The target is a DUF86 domain-containing protein from bacteria.

Target sequence: MSENRLPDYLDHIQQAATDVRSFVEGMAKDDFLADKRTQQAVIMSLIVIGEAATKVMDGYVEFTQAHADVPWRSMRNMRNRMAHGYFDINLDVVWETVQEWLPALLQQLPAVRQDADDEDRNDNCERGISDDC

Starting nanobody, numbered sequentially along the chain: QVQLVESGGGLVQPGGSLRLSCVASGFTVSLYFMNWFRQAPGKEREFVAGVLSGGRTTYYADSVKGRFTVSRDDAKNTVYLQMNSLKPEDTGVYYCKRLDPDRQKSLWGQGTQVTVSS

All structures and binding outcomes here are computed predictions, and none comes from a laboratory measurement.

Trial 1 makes T57->L in CDR2 of the nanobody, where the threonine hydrogen bonds to the target's Q108 and packs against it. The variant is a poorer predicted binder than the starting design. It cannot be placed reliably on the target, so its contacts are unknown. Leucine is bulkier and has no hydroxyl, which probably makes it a poor neighbor for the glutamine's polar amide.

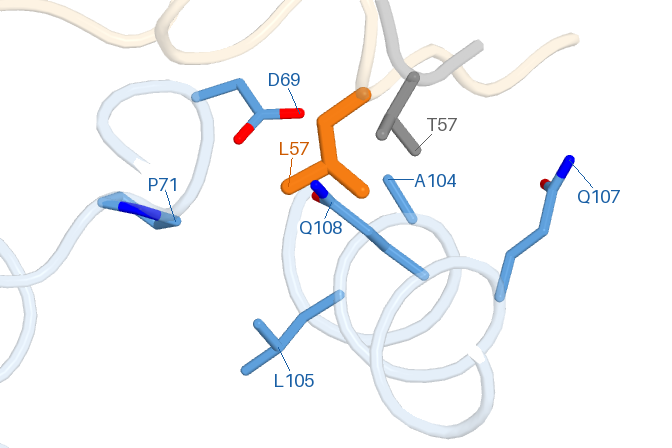
T57->L near the target's A104, Q107 and Q108, with the old side chain in gray, the new one in orange and target residues in blue. In every panel, a dashed line is a polar contact in that particular model; the text counts only contacts that most of the models share.

Trial 2 returns to the starting design with L52->V/G54->I, both in CDR2. L52 rests on the target's A104, and G54 only grazes its D69. The pair is predicted to weaken binding and leaves no dependable binding mode. Valine may be too short to reach A104, or isoleucine may strain a loop that relies on glycine's flexibility.

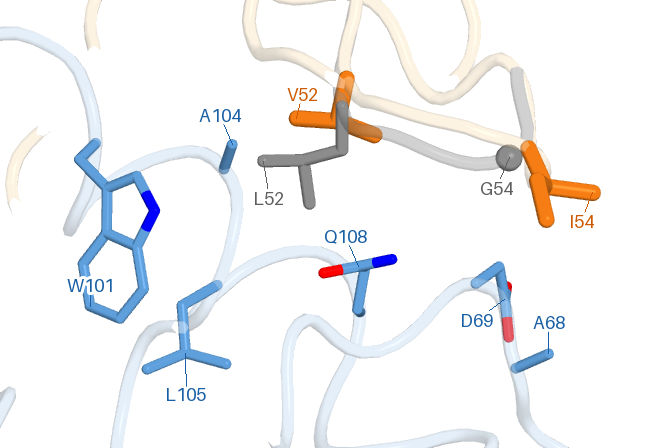
L52->V/G54->I beside the target's D69, W101 and A104.

Trial 3 combines F33->S/L52->I/G54->L/L99->Q. In CDR1, F33 lies against the target's E100, W101 and A104, while L99 in CDR3 packs against its E96 and W101. L52 and G54 sit by A104 and D69 as before. Predicted affinity decreases, and the arrangement of the complex becomes uncertain. Replacing both nonpolar partners of W101 with polar residues is a plausible cause, although the CDR2 changes could also contribute.

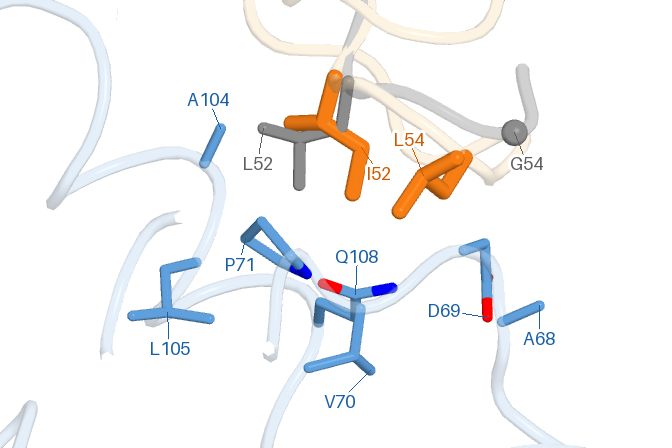
L52->I/G54->L near the target's D69, P71 and A104.

Trial 4 tries F33->Y/L52->E/T57->P/S106->Y. F33 and L52 cover the target's surface around A104, T57 hydrogen bonds to its Q108, and S106 in CDR3 hydrogen bonds to its E96. The modelled interface deteriorates, with no trustworthy placement from which to read contacts. Any of the four could be responsible: glutamate brings charge to a nonpolar patch, proline cannot donate a hydrogen bond, and both tyrosines need extra room.

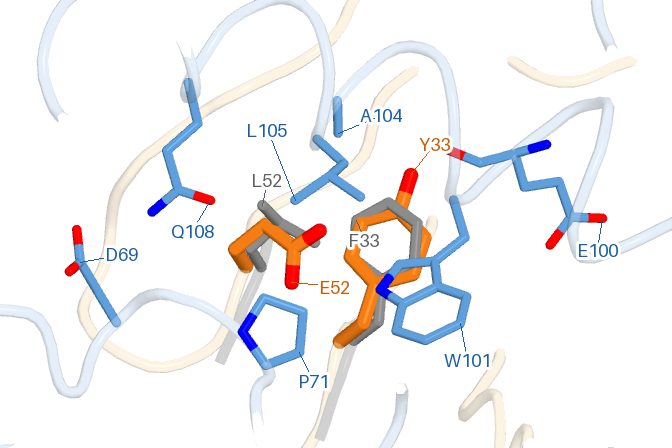
L52->E/F33->Y with the target's E100, W101 and A104.

Trial 5 makes S106->D alone, replacing the hydroxyl that hydrogen bonds to the target's E96. This is predicted to diminish binding, and the nanobody has no well-defined position on the target. Aspartate normally cannot donate a hydrogen bond to glutamate, and the two negative charges would be expected to repel.

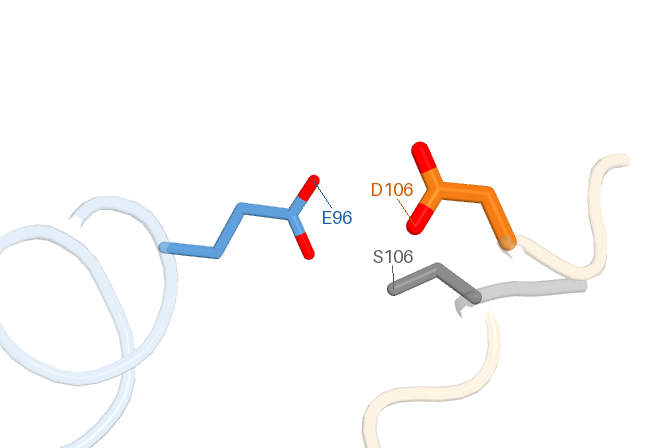
S106->D next to the target's E96.

Trial 6 tests L99->V at the CDR3 leucine that leans on the target's E96 and W101. The result is a poorer predicted binder whose docking is unresolved. Valine keeps the nonpolar character but is shorter and branches closer to the backbone, so leucine's particular reach and shape seem to matter.

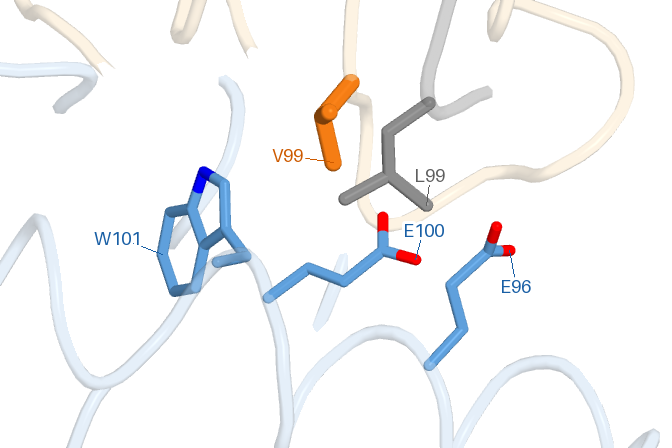
L99->V among the target's E96, E100 and W101.

Trial 7 introduces S53->Y in CDR2, where the serine just brushes the target's D69 and P71. Predicted affinity falls, and no convincing complex emerges. Such slight original contacts explain little, but there may be no room for a large ring beside this target loop.

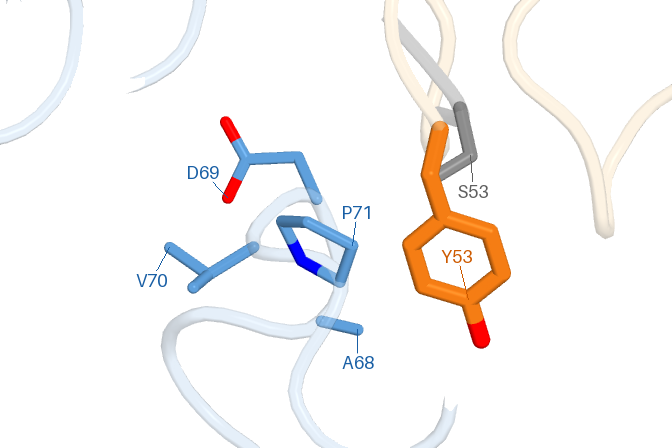
S53->Y facing the target's loop around D69 and P71.

Trial 8, still on the starting design, reverses a charge in CDR3 with K105->E. The lysine makes only glancing contact with the target's V93. The substitution is predicted to strengthen binding, and the variant becomes the best design so far. Glutamate touches V93 just as lightly, so the contacts do not explain the gain. An indirect effect on the shape of CDR3 is possible.

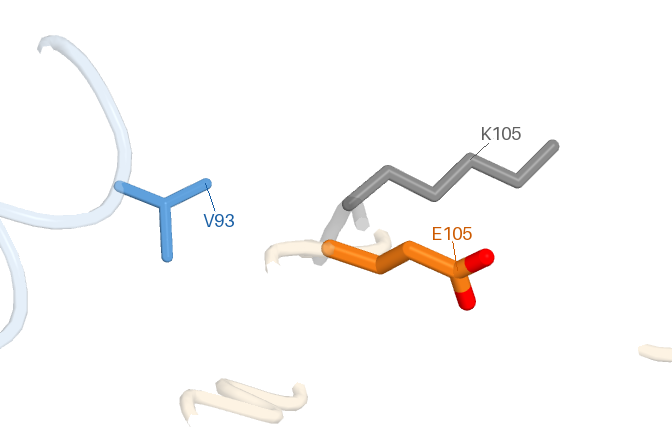
K105->E near the target's V93.

Trial 9 adds D102->E to that design. This CDR3 aspartate packs against the target's N77 and hydrogen bonds to it, while its backbone hydrogen bonds to the target's R81. The modelled interface improves, and the substitution is carried forward with E105. Glutamate keeps all of these contacts. Its extra methylene may let the same acidic group meet N77 with less strain, though no new contact confirms this.

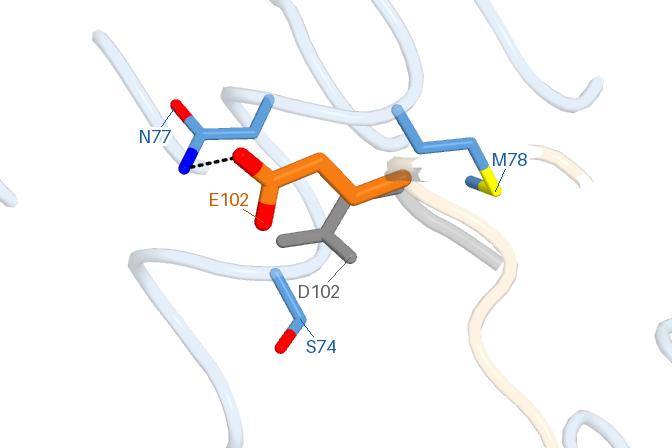
D102->E alongside the target's S74, N77 and M78.

Trial 10 applies L52->H/T57->S/Y59->H/R103->N. In the best design so far, L52 packs against the target's P71 and A104, T57 hydrogen bonds to Q108, and Y59 lies on P103 and A104. R103, in CDR3, has only marginal contact with the target's R81. The variant is a better predicted binder, and all four substitutions are kept.

H52 retains the leucine's contacts, adds packing against W101 and hydrogen bonds to that residue's backbone. S57 preserves the bond to Q108 and also rests on A104. H59 covers the same residues as the tyrosine, and N103 stays at the fringe of R81. Elsewhere, the nanobody's F47 and P101 gain contact with the target's E100 and W101 respectively, while T58 loses its backbone hydrogen bond to the target's Q107. Fuller coverage of W101 may account for the gain, as might removing a positive charge near R81, but no single substitution can be credited.

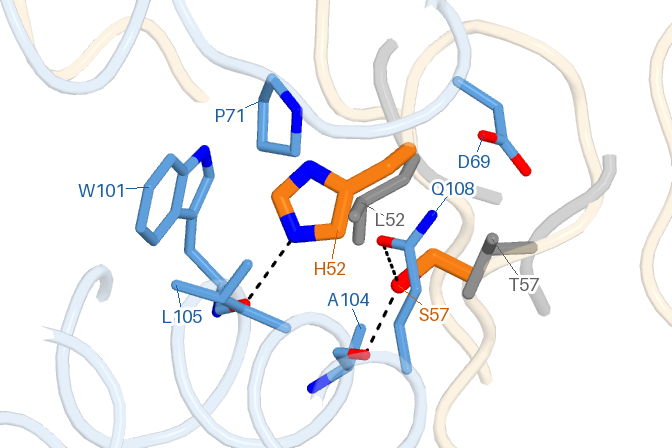
L52->H/T57->S against the target's P71, W101, A104 and Q108.

Trial 11 builds on this design with S53->R/S106->G. S53 is scarcely in contact with the target's D69, and S106 hydrogen bonds to its E96. Predicted affinity decreases sharply, and the binding mode is left undetermined. Glycine removes the hydroxyl that E96 accepts a bond from, as aspartate did earlier, and arginine may crowd position 53 as tyrosine seemed to. Their effects cannot be separated.

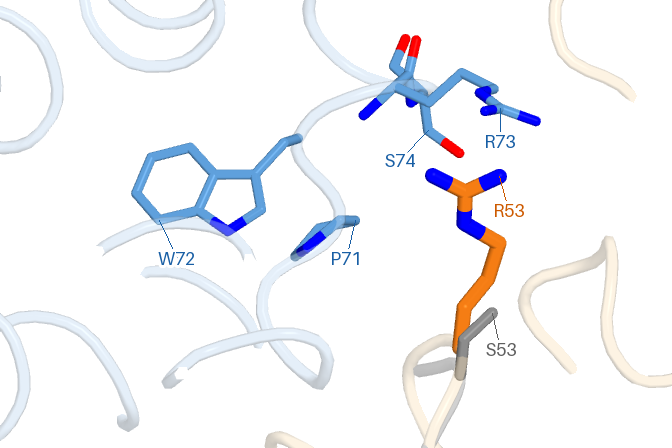
S53->R near the target's P71, W72, R73 and S74.

Trial 12 makes L99->Y/N103->M in CDR3 of the trial 10 design. Here L99 packs against the target's E96, and N103 hardly reaches its R81. The pair is predicted to weaken binding greatly.

Both new side chains nevertheless gain contacts. Y99 packs against E96, T97 and W101 and hydrogen bonds to T97, while M103 lies on R81 and V93. The nanobody's F33 also gains the target's A104, and H52 bonds to the backbone of L105. However, H52 leaves the target's P71, the nanobody's P101 leaves M78, and its Q104 loses a backbone hydrogen bond to N90. The larger residues may shift the nanobody out of its fit, so that the added contacts do not make up for those lost.

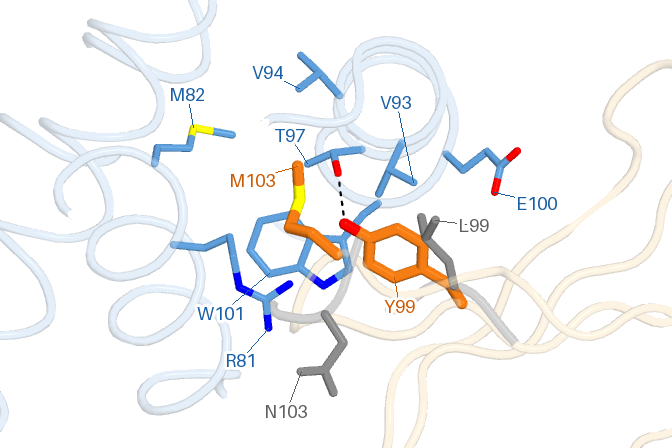
L99->Y/N103->M among the target's R81, V93, T97 and W101.

Trial 13 tries S53->R/T58->S/E105->K/S106->F. Three of the old residues make only faint contact with the target: S53 with D69, T58 with A104 and Q107, and E105 with V93. S106 supplies its hydrogen bond to E96. This is a far poorer predicted binder than the best design so far, and its orientation on the target is unclear. It undoes the favorable substitution of trial 8 and again removes the hydroxyl at 106. Both probably hurt, and the CDR2 changes may add to the loss.

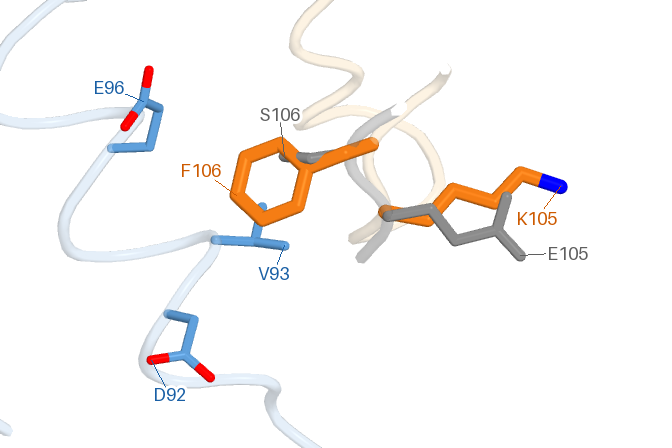
S106->F/E105->K beside the target's D92, V93 and E96.

Trial 14 pairs G54->Y/L99->Q. The glycine skims the target's D69, and the leucine rests on its E96. The modelled interface deteriorates markedly, to the point that no contacts can be assigned. Glutamine may be a poor replacement for leucine's nonpolar packing, and tyrosine may distort the CDR2 loop. Position 54 has only been changed in combinations, so its share is uncertain.

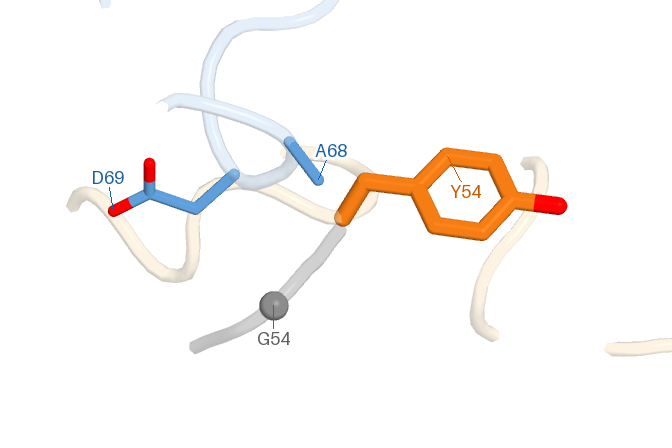
G54->Y by the target's A68 and D69.

Trial 15 makes H52->M/P101->V, again on the trial 10 design. H52 packs against the target's P71, W101 and A104 and hydrogen bonds to the backbone of W101. The nanobody's P101, in CDR3, sits on the target's M78 and W101. Together the substitutions are predicted to boost binding, and both are kept.

M52 gives up the hydrogen bond but retains the packing and extends it to L105, while V101 touches the same residues as the proline. The nanobody's F33 gains contact with A104, and T58 recovers its backbone bond to Q107. Its Q104 now hydrogen bonds to the target's T97, leaving R81 and N90, and S57 loses its bond to Q108. Flexible methionine probably fits this nonpolar patch well, and valine may relax CDR3, though neither is tested alone.

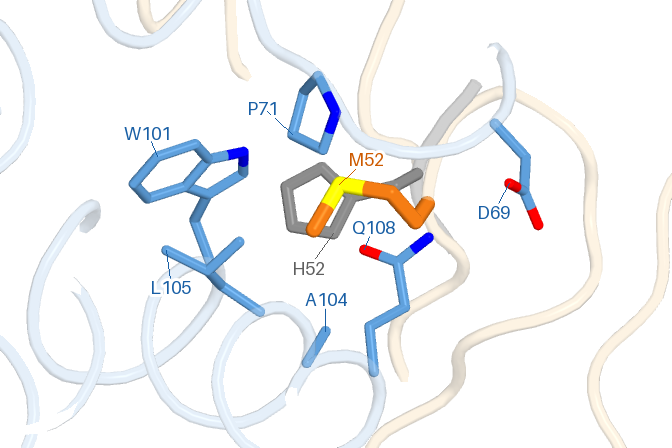
H52->M against the target's P71, W101, A104 and L105.

The trial 15 design is the best overall, a far better predicted binder than the start, with a confidently modelled interface. It carries L52->M/T57->S/Y59->H/P101->V/D102->E/R103->N/K105->E.

Final sequence: QVQLVESGGGLVQPGGSLRLSCVASGFTVSLYFMNWFRQAPGKEREFVAGVMSGGRSTHYADSVKGRFTVSRDDAKNTVYLQMNSLKPEDTGVYYCKRLDVENQESLWGQGTQVTVSS

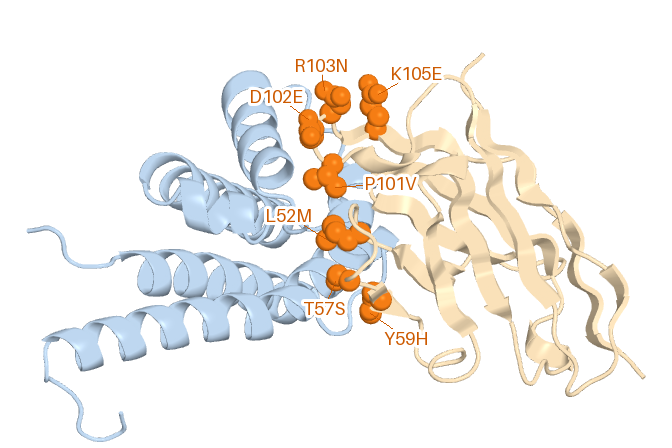
The whole final complex, with the target in pale blue, the nanobody in pale orange and the side chains that differ from the start as orange spheres.

The predictions favor a binder that covers the target's helical face from E96 to Q108, with nonpolar side chains around W101 and A104. F33 and M52 fill this role, V101 spans the target's M78 and W101, and H59 lays a ring over its P103 and A104. The target's acidic residues call for positive charges and hydrogen bond donors. The nanobody's K97 forms salt bridges with E96 and E100, N35 bonds to E100, S106 bonds to E96, and R56 pairs with D69. F37, F47 and L99 pack against the two glutamates. Of these partners, only L99 and S106 are varied, and every variant replacing either is a poorer predicted binder.

At the edges, the predictions favor a small hydroxyl residue at 57, where serine bonds to the backbone of the target's A104 and rests on Q108. They also favor glutamate at 102, bonding to the target's S74 and N77, and glutamate over lysine at 105. They disfavor leucine at 57, a negative charge at 106 and a bulky residue at 53. Enlarging G54, changing F33, and placing valine, isoleucine or glutamate at 52 also accompany weaker predicted binding, but only in combinations, so those cautions are less certain.